Q: The target is shikimate kinase from Winkia, and the binder is a small designed protein of 83 residues.
Target sequence: MRLVLLGLPAAGVSTVGECLAKAMKLSFWDTEAHMAERGGSAILLNDGEEAYRKVELEECLKGLNSGCAVVGLPSAGPTYAAVAELLGKSPVVLLNARTHVLAVRNGLNAPRSIALGTPNATFAALKKRREEELRPLAAVEIDTSEATPEESAAAIIRELGL
Starting binder sequence: DDDDDDDDDEEKAREAYIQLRADLGMRSLVPTKVVRELLSKFRQKVKKKGFLKKLIDLLKRIRENPGTNPSSVFKEIREIIKQ

The two are predicted to dock like this:
Amino acid sequence: MRLVLLGLPAAGVSTVGECLAKAMKLSFWDTEAHMAERGGSAILLNDGEEAYRKVELEECLKGLNSGCAVVGLPSAGPTYAAVAELLGKSPVVLLNARTHVLAVRNGLNAPRSIALGTPNATFAALKKRREEELRPLAAVEIDTSEATPEESAAAIIRELGL
Amino acid sequence: DDDDDDDDDEEKAREAYIQLRADLGMRSLVPTKVVRELLSKFRQKVKKKGFLKKLIDLLKRIRENPGTNPSSVFKEIREIIKQ
């Protein structure tokens, strides 16, 4: 059985996936780590967004076909048709966090008003849109707000009856 | 006489940078670490006095089109970095 982890940006796919795989003594494909090995941000900088997406798709597909028991995908993974097709063959866990917690993890941890609108309200709206896109894919959703990565991994095991 | 505005502009630019980083990541679904690294290089290329205006323009562009891919913002950032 292959288990797929998805998350909103900064929800903890890499850290929770590592903890989960370790706790179950299973293999882990961390797509973000594999993207870093391919060049990471340098791909986007040097070769552009289309090149970044092509490499990201390749690494997602490698992970899903790797035989690894736990596969962590980037948030953009389900936007690729080939990935979405393969997701139907595995239970999907969605990692999430409360809006304020996720905003801080994404760097909004020193908010000041500078007449650029309301950054927390904007972030909340974007988060809600992404949740609407990702939730239909998930067999289970795990709130990581007040949990260590180990506690989140344990919650996954419990919720899936593993 | 108006040189005191430089400190205020730097604080505004830092705030706009933080907001742009978060908004761009959430809109594009490019990982936060990757966006941060790209914007770090962008910050290094933009002169202090022009930095605020460029950041505000980019942030407004992506916020005016909340349902669209921010590809034009990534393209402009890349073009500036490569100058």
The structures and binding changes discussed here are what a computational model predicts, not what anyone has observed. Trial 1 makes two substitutions in the binder's first helix: glutamate 11 to glutamine and lysine 12 to tryptophan. What is the expected effect on binding?

A: The pair is expected to diminish binding, by a large margin, so the starting design remains the running best. Before the change, the binder's Glu11 forms a salt bridge with the target's Arg112. Gln11 hardly contacts that arginine, probably because it is neutral and has no charge to offer. Position 12 has no steady contact with the target either way, even as tryptophan. Backbone hydrogen bonds from the binder's Met26 and Arg27 to the target's Arg130, and from Ser28 to Arg53, also disappear. The two substitutions are not tested apart, so the loss can't be pinned on either.

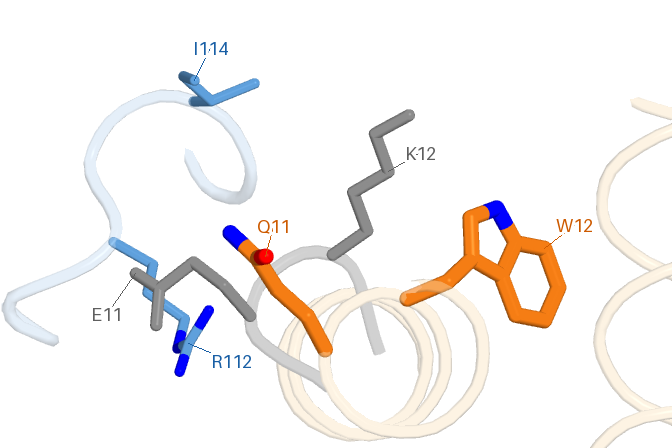
Glutamate 11 to glutamine and lysine 12 to tryptophan near the target's Arg112 and Ile114, with old side chains in gray, new ones in orange and target residues in blue. The close-ups each come from a single predicted structure, whose polar contacts are dashed; some don't hold up in repeat predictions, and the text doesn't count them.

Q: Trial 2 substitutes leucine 29 to alanine, in the loop after helix 1, and phenylalanine 74 to methionine, in helix 4. True or false: this variant would outperform the running best in binding the target?

A: False; it is predicted to underperform badly, and the running best stands. Leu29 lies against the target's Pro9, Ser75, Ala76 and Arg130, whereas Ala29 touches only Arg53. Phe74 contacts Leu44 and Glu49, and Met74 keeps only Glu49. The binder's Val30 picks up contacts with Leu44 and Glu49, but Thr32 loses its hydrogen bond to Asn106, and the backbone bonds from Arg27 and Ser28 go too. A likely reason is the loss of nonpolar surface at both positions, though the trial doesn't say which matters more.

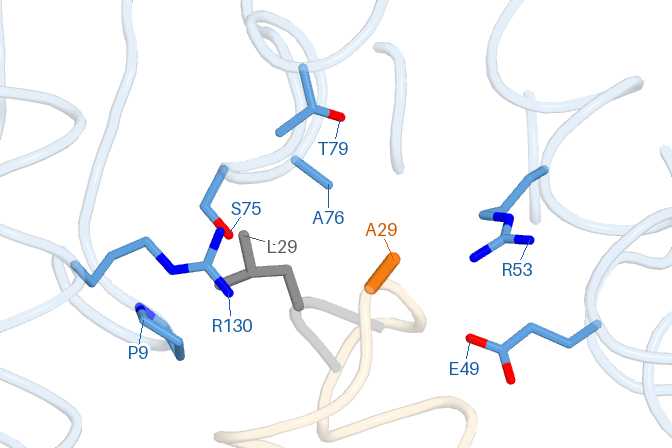
Leucine 29 to alanine beside the target's Pro9, Arg53, Ser75, Ala76 and Arg130.

Q: Trial 3 substitutes alanine 22 to asparagine, in helix 1, and arginine 78 to isoleucine, in helix 4. Gain, loss or no change?

A: No change to speak of is predicted, and the running best is kept. Ala22 rests on the target's Leu108. Asn22 keeps that contact and adds a side-chain hydrogen bond to the backbone of Asn106. Arg78 starts with hydrogen bonds to the backbone of Leu44, Leu45 and Asn46. Ile78 gives those up and instead lies against the side chains of Leu44 and Leu45. One inference is that greasy contact with the two leucines makes up for the lost hydrogen bonds, but the asparagine may be compensating as well.

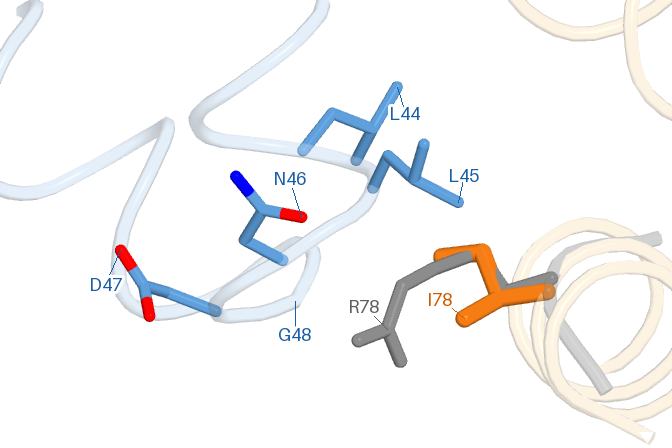
Arginine 78 to isoleucine beside the target's Leu44, Leu45, Asn46 and Gly48.

Q: Trial 4 substitutes methionine 26 to aspartate, at the end of helix 1, and proline 31 to isoleucine, in the loop that follows. How does this variant fare against the target compared with the running best?

A: It is predicted to fare far worse, and it is not carried forward. Met26 sits among the target's Pro9, Phe123, Leu126 and Lys127, and its backbone hydrogen-bonds to Arg130. Pro31 lies against Tyr52. With both substitutions, the model can't place either new residue reliably, so there are no new contacts to interpret. A charged aspartate is a poor match for the mostly nonpolar surroundings of Met26, which is a plausible reason for the drop, but the share due to Ile31 is unknown.

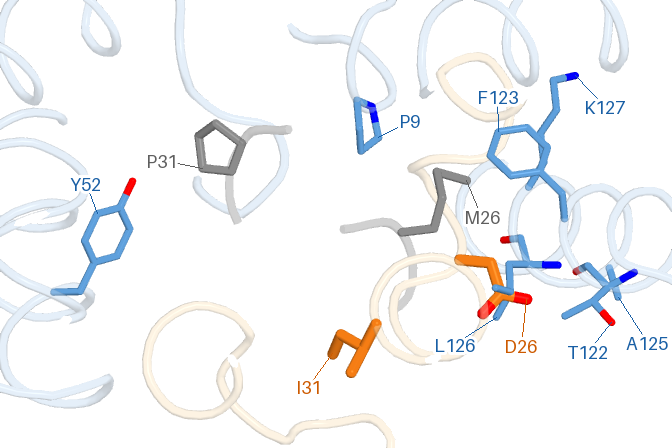
Methionine 26 to aspartate and proline 31 to isoleucine, laid onto the earlier design's pose, near the target's Pro9, Tyr52, Phe123, Leu126 and Lys127.

Q: Trial 5 substitutes isoleucine 18 to glutamate, midway along helix 1, and lysine 82 to histidine, near the end of helix 4. Is this a gain-of-affinity pair?

A: Yes, affinity is predicted to improve plainly, and this variant becomes the running best. Ile18 touches the target's Leu108, while the side chain of Glu18 hydrogen-bonds to the backbone of Ala110. Nearby, the binder's Glu15 gains contact with Ser113 and Gln19 with Leu108. At the other end, Lys82 bonds to the backbone of Asn46, and His82 bonds to that of Leu45 instead. The polar glutamate probably suits a loop with exposed backbone groups, but the two substitutions arrive together and the credit can't be divided.

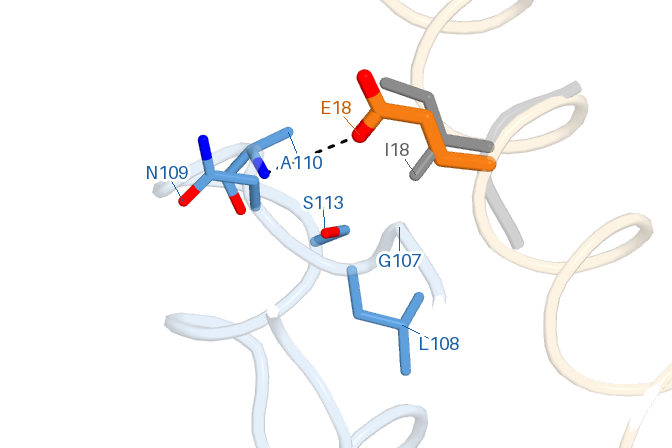
Isoleucine 18 to glutamate beside the target's Leu108, Asn109, Ala110 and Ser113.

Q: Trial 6 starts from that new running best, with arginine 21 to threonine in helix 1 and histidine 82 to tyrosine in helix 4. What verdict would you give it for binding the target?

A: Neutral; predicted binding is about flat, and the running best is unchanged. Arg21 hydrogen-bonds to the backbone of the target's Gly107, and the shorter Thr21 makes no steady contact. Tyr82 keeps the bond to the backbone of Leu45, then adds contact with Leu45's side chain and a hydrogen bond to Asn46. The larger aromatic side chain may offset what is lost at position 21, or neither position may matter much.

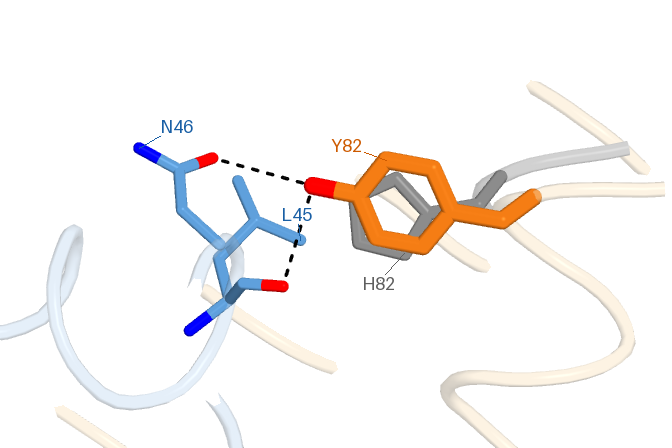
Histidine 82 to tyrosine beside the target's Leu45 and Asn46.

Q: Trial 7 substitutes glutamate 18 to leucine, in helix 1, and isoleucine 81 to leucine, in helix 4. What is the expected effect on binding?

A: It is expected to diminish binding, so the running best keeps Glu18 and Ile81. Leu18 loses the hydrogen bond to the backbone of the target's Ala110 and only grazes Gly107 and Leu108. Leu81 still rests on Leu45, as Ile81 does. Contacts from the binder's Glu15 to Ser113 and Val34 to Leu44 are lost as well. Since position 81 looks much the same, the likelier cause is that leucine can't form the hydrogen bond glutamate makes, though the pair is not separated.

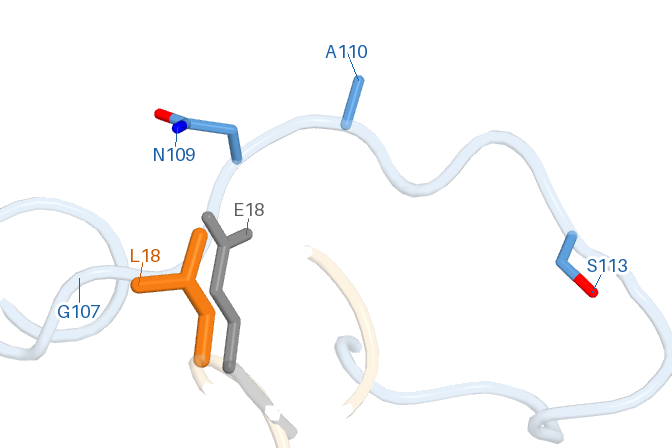
Glutamate 18 to leucine beside the target's Gly107, Asn109, Ala110 and Ser113.

Q: Trial 8 substitutes arginine 63 to methionine, in helix 3, and serine 71 to phenylalanine, in helix 4. True or false: this variant would outperform the running best?

A: False; it is predicted to underperform, and it is set aside. In the running best, Arg63 makes only slight contact with the target's Thr122, while Met63 lies against Leu116, which looks like a small improvement. Ser71 hydrogen-bonds to Glu49. Phe71 loses that bond and rests against Glu49 and Arg53 instead. A nonpolar ring is a weak partner for a charged glutamate, which may explain the drop, although Met63 can't be cleared.

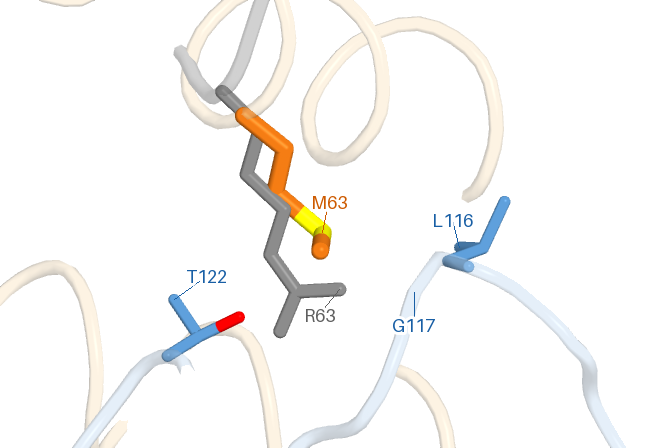
Arginine 63 to methionine beside the target's Leu116 and Thr122.

Q: Trial 9 returns to serine 71, now to lysine, together with phenylalanine 74 to valine one helical turn further along. Gain, loss or no change?

A: A large loss is predicted, and the running best stays. Lys71 touches the target's Glu49 but no longer hydrogen-bonds to it, even though its positive charge might seem well suited to that residue. Phe74 contacts Leu44 and Glu49, and Val74 keeps only Leu44. The binder's backbone bonds from Arg27 to Arg130 and from Ser28 to Arg53 vanish too. Valine's smaller nonpolar surface is a reasonable suspect, but the two changes can't be told apart.

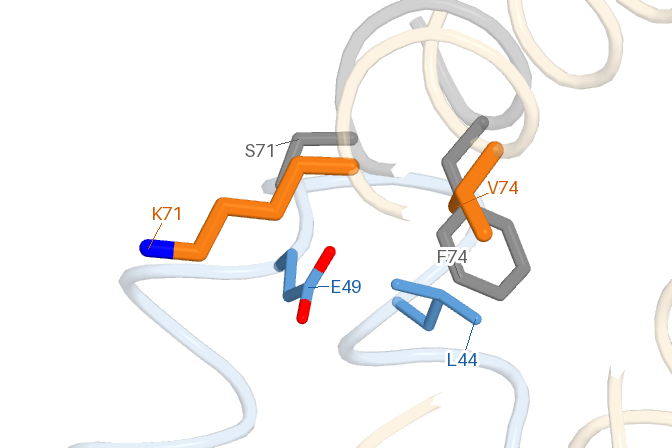
Serine 71 to lysine and phenylalanine 74 to valine beside the target's Leu44 and Glu49.

Q: Trial 10 substitutes glycine 25 to threonine, late in helix 1, and valine 30 to isoleucine, in the following loop. How does it fare compared with the running best?

A: It is predicted to fare plainly better, and it becomes the new running best. Gly25 only skims the target's Pro9, whereas Thr25 rests firmly on it. Val30 barely reaches Leu44 and Arg53, while Ile30 contacts Leu44, Tyr52 and Arg53. The extra side-chain bulk at both places probably fills space against the target, with no way to say which substitution contributes more.

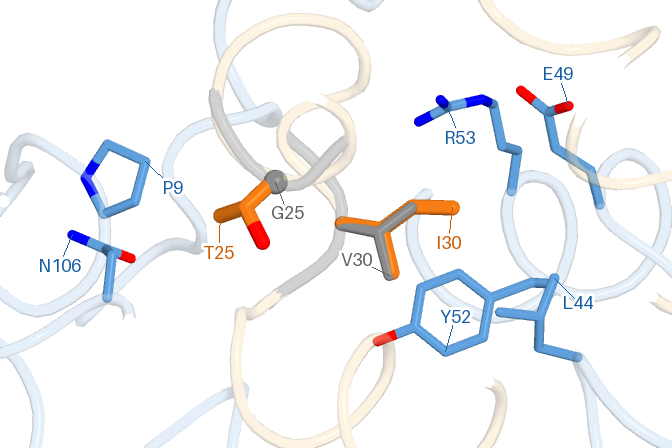
Glycine 25 to threonine and valine 30 to isoleucine near the target's Pro9, Leu44, Tyr52 and Arg53.

Q: Trial 11 builds on that design, with lysine 12 to leucine in helix 1 and arginine 63 to threonine in helix 3. Is this a gain-of-affinity pair?

A: No, predicted affinity is about unchanged, and the running best holds. Leu12 settles against the target's Leu116, which Lys12 hardly touches. Arg63 now hydrogen-bonds to the backbone of Leu116, and the shorter Thr63 has no steady contact. A nonpolar gain may be balancing a polar loss around the same target residue.

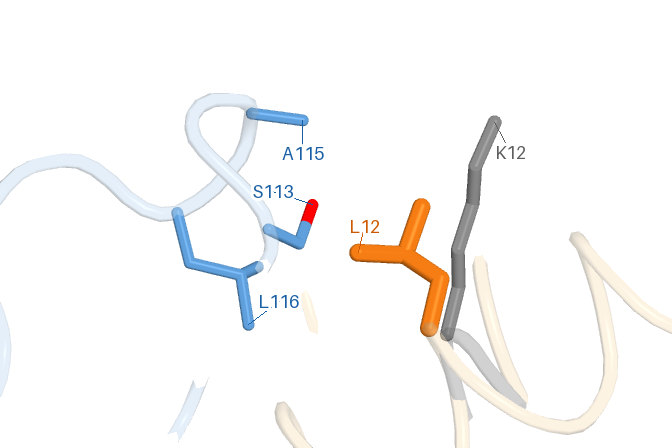
Lysine 12 to leucine beside the target's Ser113, Ala115 and Leu116.

Q: Trial 12 keeps arginine 63 to threonine but pairs it with lysine 33 to aspartate, at the start of helix 2. What verdict would you give it?

A: Neutral; binding is predicted to be about flat, so nothing is carried forward. Thr63 again loses the bond to the backbone of Leu116. Lys33 lies near the target's Glu32 with little contact, and Asp33 puts a second negative charge there, which would normally be unfavourable. The bond from the binder's Glu18 to Asn109 also goes. These contacts would suggest a loss, and they don't explain why none is predicted.

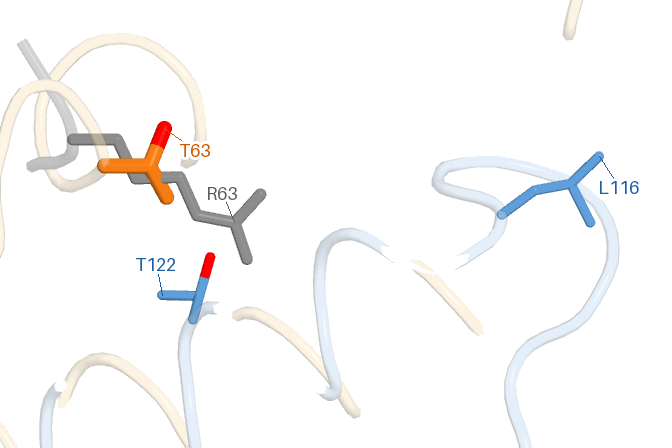
Arginine 63 to threonine beside the target's Leu116 and Thr122.

Q: Trial 13 substitutes glutamine 19 to histidine, in helix 1, and leucine 29 to glycine, in the loop. What is the expected effect on binding?

A: Little or no effect is expected, and the running best remains. Gln19 rests on the target's Pro119, while His19 turns to Leu108 and Ser113. Gly29 has no side chain to replace leucine's contacts with Pro9, Ser75, Ala76 and Arg130, so only faint contact is left. The new histidine contacts may compensate. The result also suggests that Leu29 is not indispensable, which casts some suspicion on phenylalanine 74 to methionine for the large loss in trial 2, although the background has changed since then.

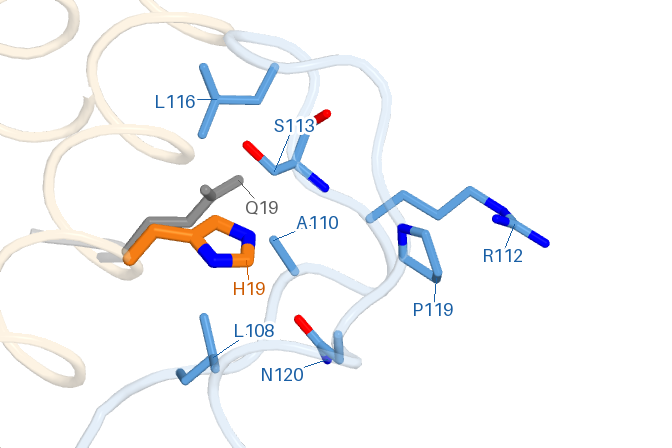
Glutamine 19 to histidine near the target's Leu108, Ser113 and Pro119.

Q: Trial 14 substitutes glutamate 37 to threonine, in helix 2, and asparagine 69 to proline, in the loop before helix 4. True or false: this variant would outperform the running best?

A: False; the two are predicted to be about level, and the running best is retained. Thr37 rests on the target's Ser41 just as Glu37 does. Asn69 only brushes Glu49, and Pro69 has no steady contact, so there was little to lose. With the contacts so similar, a flat result is unsurprising.

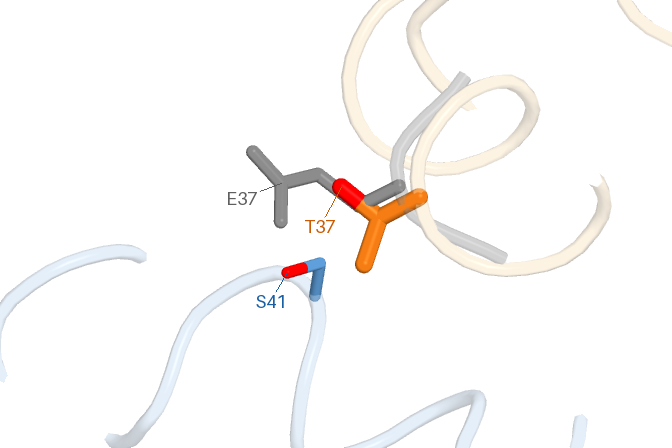
Glutamate 37 to threonine beside the target's Ser41.

Q: Trial 15 substitutes alanine 22 to valine, in helix 1, and glutamate 37 to asparagine, in helix 2. Gain, loss or no change?

A: About no change is predicted, and the running best stays. Ala22 touches the target's Phe123, and the larger Val22 adds Asn106 and Leu108. Asn37 keeps the contact with Ser41. Elsewhere, the binder's Glu15 gains a salt bridge with Arg112, but Glu18 loses its bond to Asn109 and Thr32 its bond to the backbone of Asn106. Gains and losses may simply cancel.

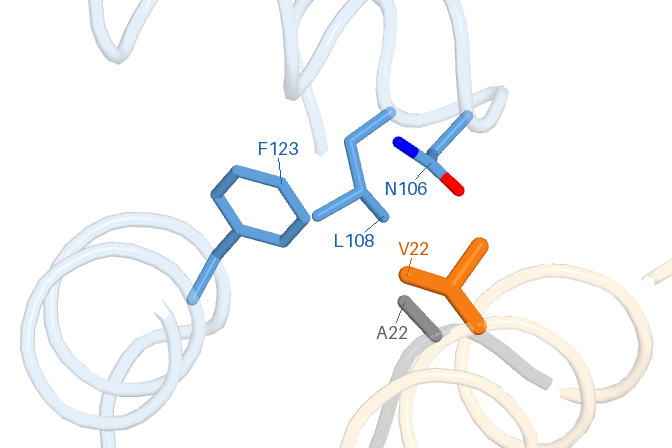
Alanine 22 to valine beside the target's Asn106, Leu108 and Phe123.

Q: Which design is the overall best, and how does it differ from the start?

A: It is the variant from trial 10, predicted to bind far better than the starting design. It carries four substitutions: isoleucine 18 to glutamate, glycine 25 to threonine, valine 30 to isoleucine and lysine 82 to histidine.
Final binder sequence: DDDDDDDDDEEKAREAYEQLRADLTMRSLIPTKVVRELLSKFRQKVKKKGFLKKLIDLLKRIRENPGTNPSSVFKEIREIIHQ

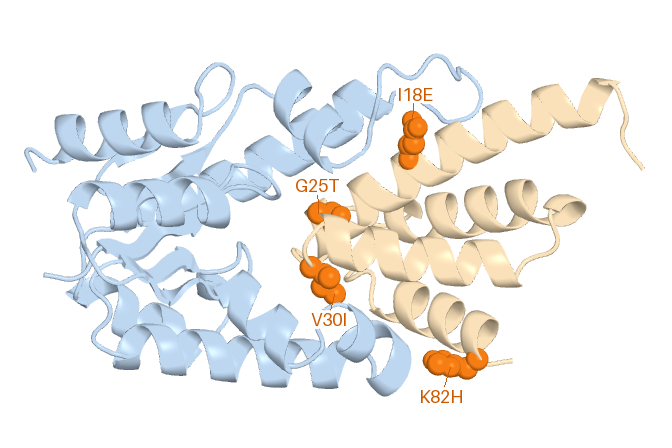
The whole final complex, with the target in pale blue, the binder in pale orange and the side chains that differ from the start as orange spheres.

Q: What, then, does this target want from a binder?

A: The predictions favor nonpolar side chains where the binder meets the target's greasy patches. Met26 sits among Pro9, Phe123 and Leu126, and the one trial that puts a charge there loses heavily, though proline 31 changes with it. Ile30 reaches Leu44, Tyr52 and Arg53, and Thr25 covers Pro9; together they accompany a gain. Phe74 is best left large and aromatic, since both trials that shrink it lose badly, each with a second substitution.

Polar side chains suit other spots. At position 18, glutamate that can hydrogen-bond to the 109 to 110 stretch of the target is favored over isoleucine and leucine, always with a partner change in play. Ser71, bonded to the target's Glu49, is worth keeping, as phenylalanine and lysine both appear in losing pairs. Glu11 is less certain: its loss accompanies a large drop, but it has no listed contact in the final design.

Other positions look tolerant in the pairs tried: 22, 37 and 82 accept several side chains, and arginine 63 to threonine is flat twice. The predictions therefore favor protecting the nonpolar contacts and the well-placed hydrogen bonds first, and avoiding buried charge at 26, a purely nonpolar side chain at 18 and a smaller one at 74.